Target, rare lipoprotein A from Enterobacterales: MSAPAAAASGRFVVQVGAVSDQTRAQQYQQRLSQQFSVPGRVIQNGAVWRIQLGPFASKAEASALQQRLQTEAQLQSFIASAQ

Starting nanobody, numbered sequentially rather than by an antibody scheme: DVQLQASGGGSVQAGGSLRLSCVASQNVFDYFNDGWYRQVPGSQRERVALIIDDRTDYAGSVEGRFTISRDNAKNSIYLQMNNLKPEDSAVYYCRAFDLGSYWGQGTQVTVSS

In silico complex, binder last:
């Protein structure tokens, strides 16, 4: 199912990791979003803040970013549901 | 300055086990690509095992044999290496990923057939 055009929310995010400090999570998310020209967010999960990039409408778009993160920033990541 | 000290390397016969330790002088380990890399002379460092949020990410060549773990109280990460093979011989480096990377000095693992 494709994302609604008006909502443009996408079903996939690229999760780069989590850190125990919210301010550092936000700084990292903002830095990565600027470097890779993608939106991102920080979501609290218990005592940690997850750093996510996206969302993307397709897994292929998410995978392309994942590859760029590995080659350009030496960061491994995984694709997760935006929901 | 943050210092990472890797230890636990040594010589072992194929099929053996080793446990590597990496202690940081400050609390810099988190869940943001912290982990272990290895390097054979003349090659680039390669990923071995990383902690990413609530998951662990392993290189395919070590999956099922190596296990990364973390002890926050000791500012440490570990790599349990089981069923070692000669191709696992390398210098193993720990890394704490932060806004800048911190690397340990490495510990040699030598696996003889």
């Amino acid at each position: 199912m494709s994302a609604p055009a008006a909502a443009a929310s996408g079903r996939f995010v690229v999760q780069v990791g989590a850190v125990s400090d919210q301010t550092r999570a936000q700084q990292y998310q903002q830095r990565l979003s600027q470097q890779f020209s993608v939106p991102g967010r920080v979501i609290q999960n218990g005592a940690v803040w997850r750093i996510q990039l996206g969302p993307f409408a397709s897994k292929a778009e998410a995978s392309a970013l994942q590859q760029r993160l590995q080659t350009e920033a030496q960061l491994q990541s995984f694709i997760a549901s935006a929901q | 300055d943050v210092q990472l000290q890797a230890s636990g390397g040594g010589s072992v016969q194929a099929g053996g086990s080793l446990r590597l330790s990496c202690v940081a002088s400050q609390n810099v380990f988190d869940y943001f690509n912290d982990g272990w890399y290895r390097q054979v002379p003349g090659s680039q460092r390669e990923r071995v095992a990383l902690i990413i949020d609530d998951r662990t990410d392993y290189a395919g060549s070590v999956e099922g044999r190596f296990t990364i773990s973390r002890d926050n109280a000791k500012n440490s990460i570990y790599l349990q290496m089981n069923n070692l093979k000669p191709e696992d011989s390398a210098v193993y480096y720990c890394r704490a990923f932060d806004l800048g990377s911190y690397w340990g000095q490495g510990t040699q693992v030598t696996v003889s057939s």

All structures and binding effects described here were computed, not measured.

## Design 1: position 31

Substituting tyrosine 31 to asparagine in the binder's CDR1 worsened predicted binding relative to the reference (the best design so far, here the starting nanobody). Asparagine kept the backbone hydrogen bond and packing with target Ala18 but no longer reached target Val48, suggesting that it was too small. The substitution was discarded.

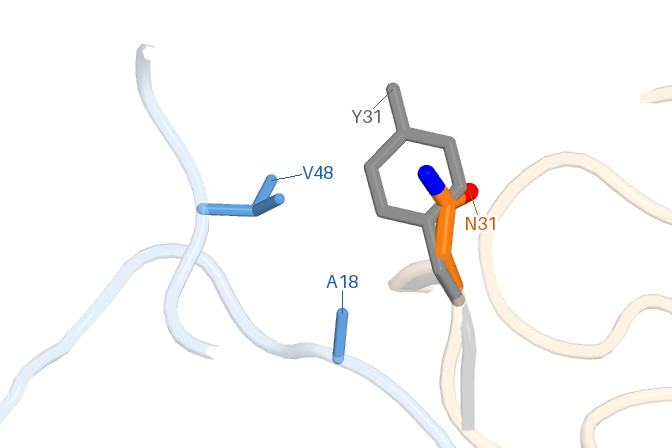
Tyrosine 31 (gray) to asparagine (orange), with target Ala18 and Val48 (blue). Dashes in these pictures mark polar contacts in a single prediction; a bond that most other predictions lack is treated as absent in the text.

## Design 2: positions 55 and 98

For arginine 55 to glutamine with aspartate 98 to isoleucine, predicted affinity fell, and neither was kept. Position 55 still lay against target Phe78. Isoleucine, however, only grazed target Arg24 and Tyr28, where aspartate had formed a salt bridge and a backbone hydrogen bond, respectively. These uncompensated losses may have mattered, although neither substitution was tested alone.

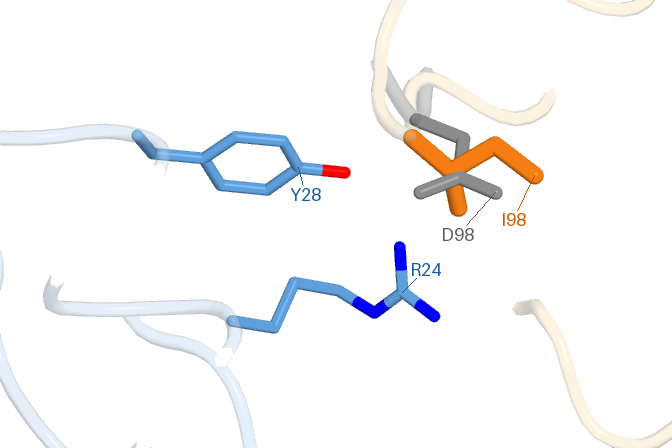
Aspartate 98 to isoleucine, with target Arg24 and Tyr28.

## Design 3: positions 31 and 53

Under tyrosine 31 to tryptophan and aspartate 53 to glycine, modelled binding was worse, and the reference stood. Tryptophan lost the backbone hydrogen bond with target Ala18, perhaps because of its bulk. Glycine, lacking a side chain, gave up a hydrogen bond to target Gln15 and a salt bridge with target Arg50. Either substitution could have been responsible.

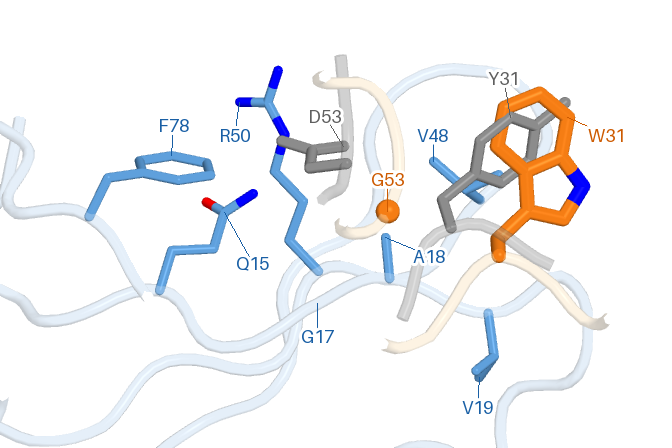
Tyrosine 31 to tryptophan and aspartate 53 to glycine, with target Gln15, Ala18 and Arg50.

## Design 4: positions 31 and 95

Combining tyrosine 31 to leucine with arginine 95 to histidine worsened predicted binding, so both were dropped. Leucine preserved the backbone bond with target Ala18 while its packing moved to target Val19 and Tyr28. The shorter histidine lost arginine's hydrogen bond to the backbone of target Gln74.

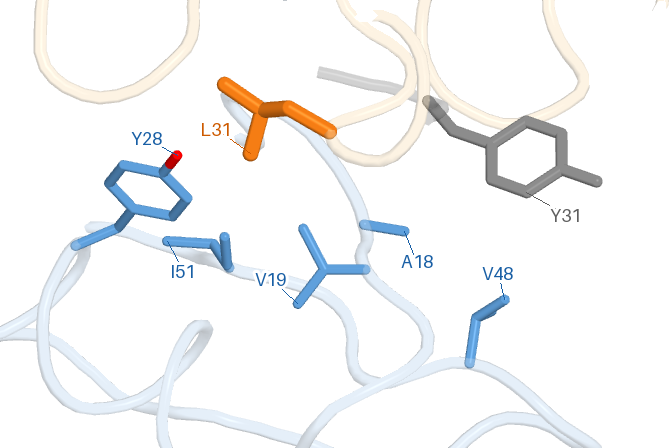
Tyrosine 31 to leucine, with target Ala18, Val19 and Tyr28.

## Design 5: position 98

For the aspartate 98 to tryptophan variant, predicted affinity rose, making it the reference. This CDR3 position exchanged its salt bridge with target Arg24 and backbone bond to target Tyr28 for packing against that same arginine. A broad aromatic ring can lie along an arginine side chain, which may have been worth more here than the charge pair.

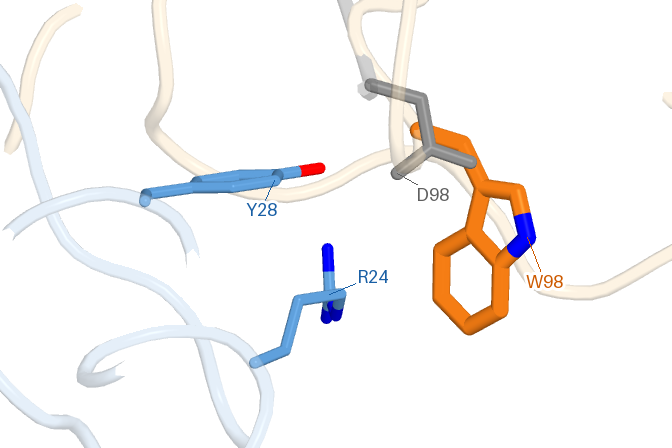
Aspartate 98 to tryptophan, with target Arg24 and Tyr28.

## Design 6: positions 32 and 55

With phenylalanine 32 to arginine and arginine 55 to tyrosine, computed binding was better, and both were carried forward. Phenylalanine had occupied a largely hydrophobic target patch including Val16, Gly17, Tyr28 and Ile51; arginine instead lay against target Ala18 and Val48. Tyrosine maintained contact with target Phe78, and binder Arg47 gained a hydrogen bond to target Gln76. The contacts did not clearly explain a gain despite the lost hydrophobic packing.

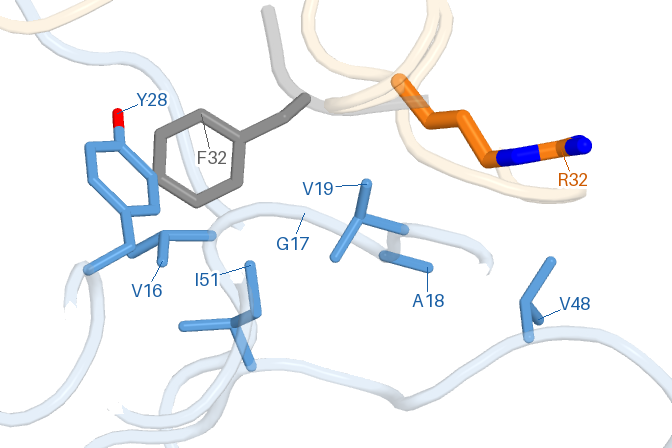
Phenylalanine 32 to arginine, with target Val16, Ala18, Tyr28, Val48 and Ile51.

## Design 7: position 31

Changing tyrosine 31 to phenylalanine improved predicted binding and gave a new reference. The backbone bond with target Ala18 persisted, while the ring settled against target Val16, Gly17, Tyr28 and Ile51, the patch vacated by binder position 32. Removing the hydroxyl probably eased burial there. Binder Arg32 also gained a hydrogen bond to the target Ala18 backbone, and binder Asp53 one to target Asn45.

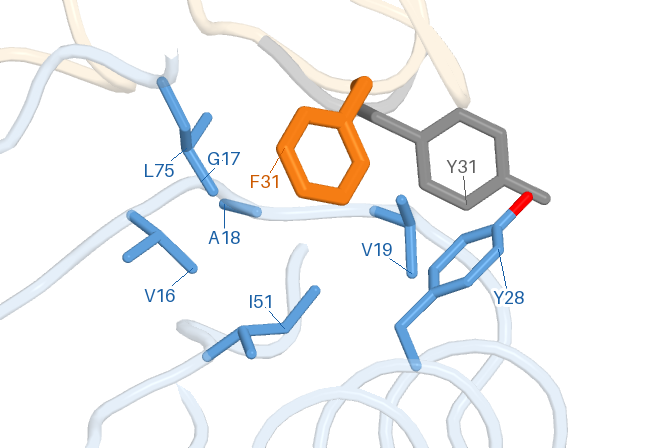
Tyrosine 31 to phenylalanine, with target Val16, Gly17, Tyr28 and Ile51.

## Design 8: positions 53 and 95

For aspartate 53 to leucine with arginine 95 to serine, predicted affinity fell sharply, and the pair was rejected. The complex could not be modelled reliably, so its contacts were unknown. Leucine cannot reproduce aspartate's polar bonds with target Asn45 and Arg50, a plausible cost, although serine may also have contributed.

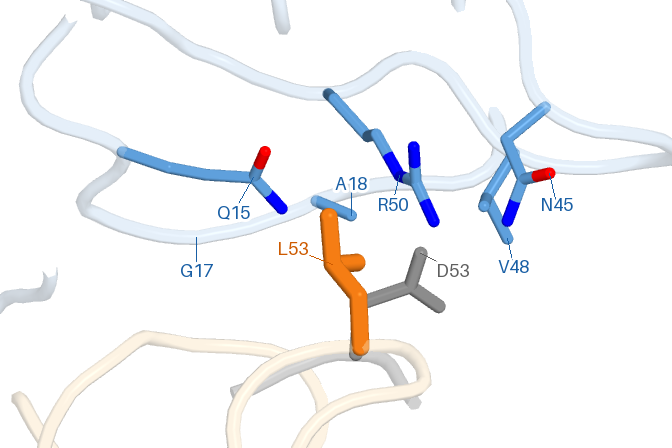
Aspartate 53 to leucine, overlaid on the reference pose, with target Asn45 and Arg50.

## Design 9: position 50

Under leucine 50 to asparagine, modelled binding was far worse, and leucine was retained. Both residues rested against target Gln76, but binder Arg47, Asp53 and Asp54 lost their polar links to target Gln76, Asn45 and Arg50, respectively. Leucine's shape may have helped to align this part of the interface.

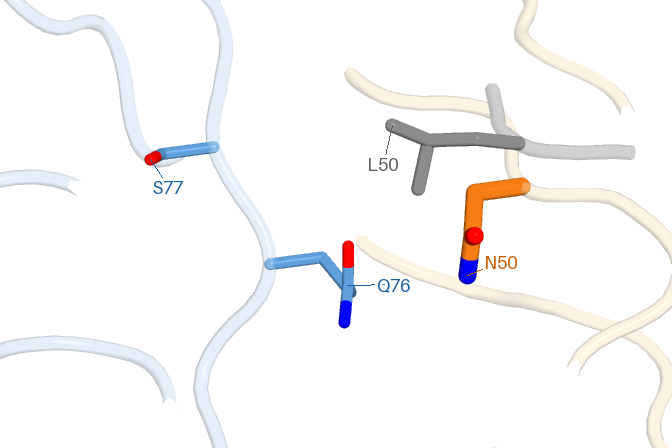
Leucine 50 to asparagine, with target Gln76 and Ser77.

## Design 10: positions 95 and 99

Pairing arginine 95 to asparagine with leucine 99 to isoleucine improved predicted binding, and this design became the reference. Both positions lost contact: asparagine dropped the bond to the target Gln74 backbone, and isoleucine only brushed target Tyr28. Meanwhile, binder Trp98 gained a backbone hydrogen bond to target Tyr28, and binder Ser101 a hydrogen bond and packing with target Gln74. The benefit may therefore have been indirect.

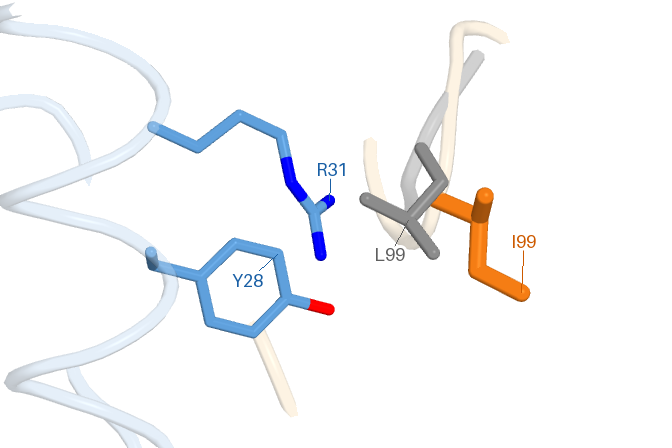
Leucine 99 to isoleucine, with target Tyr28 and Arg31.

## Design 11: position 33

For the asparagine 33 to serine variant, predicted affinity fell steeply, leaving the reference unchanged. No dependable binding arrangement emerged. Asparagine had bridged the backbones of target Val16 and Gln76 through hydrogen bonds, a span that serine was probably too short to cover.

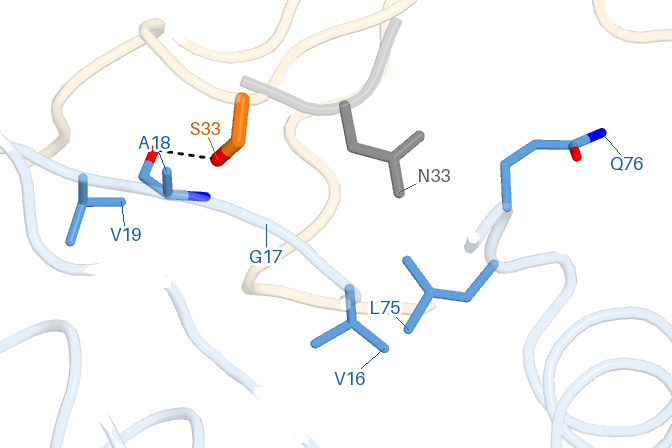
Asparagine 33 to serine, with target Val16 and Gln76.

## Design 12: positions 97 and 101

With phenylalanine 97 to serine and serine 101 to alanine, computed binding was worse, and neither was adopted. The first removed a ring that had packed against target Leu75, and the second lost the hydrogen bond and packing with target Gln74. Their separate costs were not resolved.

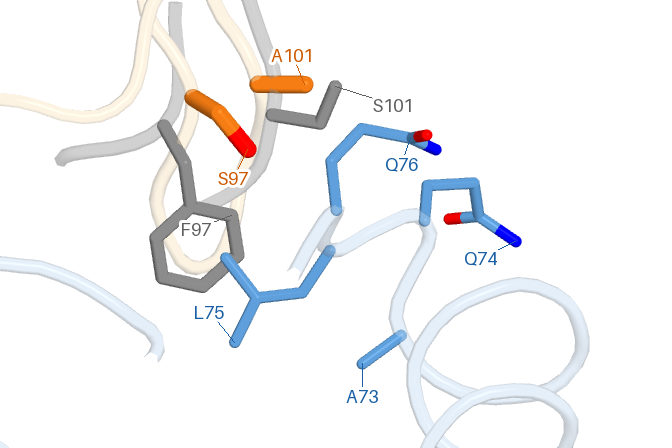
Phenylalanine 97 to serine and serine 101 to alanine, with target Gln74 and Leu75.

## Design 13: position 101

Substituting serine 101 to aspartate greatly worsened predicted binding, so serine stayed. The variant could not be placed on the target with confidence. Serine had hydrogen-bonded to target Gln74, near the end of a helix, where a larger, negatively charged group may have fitted poorly.

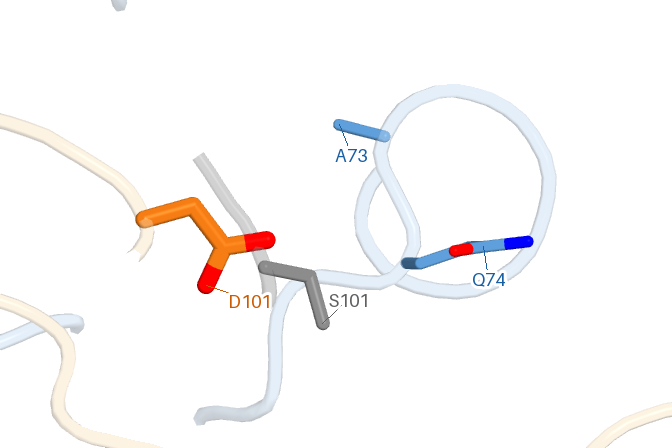
Serine 101 to aspartate, with target Ala73 and Gln74.

## Design 14: positions 31 and 50

For phenylalanine 31 to isoleucine with leucine 50 to tyrosine, predicted affinity fell far below the reference, and both were discarded. Isoleucine kept the backbone bond with target Ala18 but lost target Val16, Gly17 and Ile51. Tyrosine added a hydrogen bond to the target Ser77 backbone, while binder Asp53 and Asp54 lost their links to target Asn45 and Arg50. The new contacts apparently did not offset the losses.

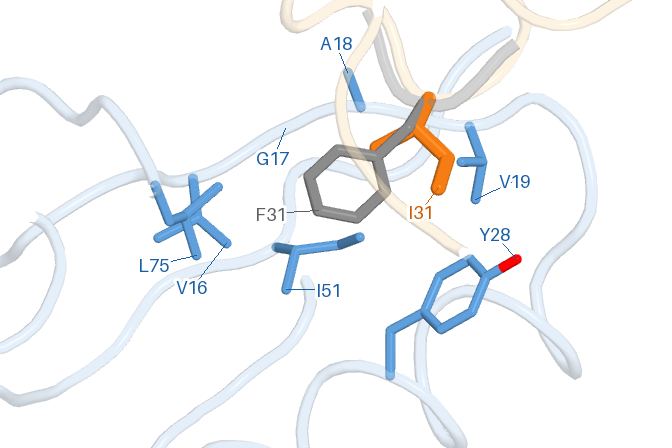
Phenylalanine 31 to isoleucine, with target Val16, Gly17, Ala18 and Ile51.

## Design 15: position 53

Under aspartate 53 to glutamine, modelled binding was far worse, and aspartate was retained. No reliable complex was obtained. Glutamine is polar but longer and uncharged, which suggested that the salt bridge with target Arg50, or aspartate's compact fit beside target Asn45, was important.

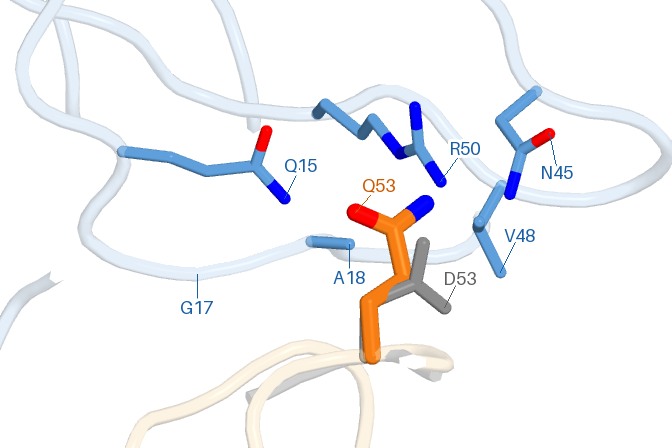
Aspartate 53 to glutamine, overlaid on the reference pose, with target Asn45 and Arg50.

## Design 16: positions 32 and 50

Combining arginine 32 to tryptophan with leucine 50 to isoleucine greatly worsened predicted binding, and the reference stood. Tryptophan still packed against target Ala18 and Val48 but lacked arginine's hydrogen bond to that alanine's backbone. Isoleucine still touched target Gln76. As in the other position 50 variants, binder Asp53 lost its bond to target Asn45, so either substitution could have contributed.

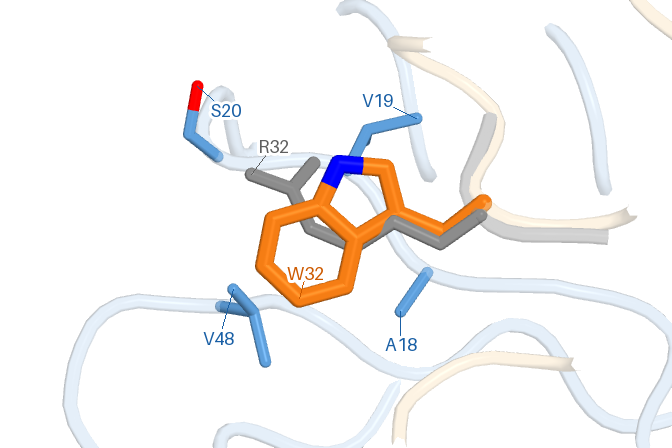
Arginine 32 to tryptophan, with target Ala18 and Val48.

## Final design and target preferences

Design 10 was the best overall, with a confidently modelled interface and far better predicted binding than the starting nanobody. Its new residues were Phe31, Arg32, Tyr55, Asn95, Trp98 and Ile99.

Final sequence: DVQLQASGGGSVQAGGSLRLSCVASQNVFDFRNDGWYRQVPGSQRERVALIIDDYTDYAGSVEGRFTISRDNAKNSIYLQMNNLKPEDSAVYYCNAFWIGSYWGQGTQVTVSS

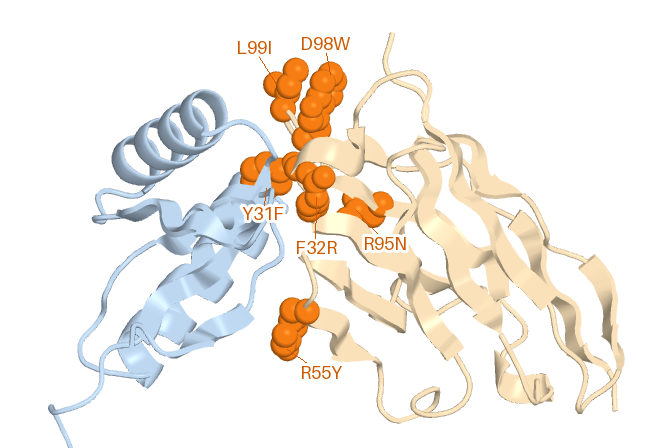
The final complex, with the target pale blue, the binder pale orange and the substituted side chains as orange spheres.

In CDR1, the predictions favored phenylalanine at 31 for the hydrophobic patch around target Val16 and Ile51, alongside arginine at 32 and asparagine at 33 to hydrogen-bond with the target backbone. In CDR2, they favored leucine at 50 against target Gln76 and aspartate at 53 facing target Arg50; binder Asp54 shared that arginine, and binder Tyr55 lay against target Phe78. In CDR3, they favored tryptophan at 98, an aromatic ring at 97 against target Leu75, and a small, neutral hydrogen-bonding residue at 101 beside target Gln74.

The predictions argued most clearly against shortening binder Asn33, making Leu50 polar, neutralizing Asp53 or placing an acid at 101. Aliphatic residues and tryptophan at binder position 31 also fared poorly, although each was tested only alongside another substitution.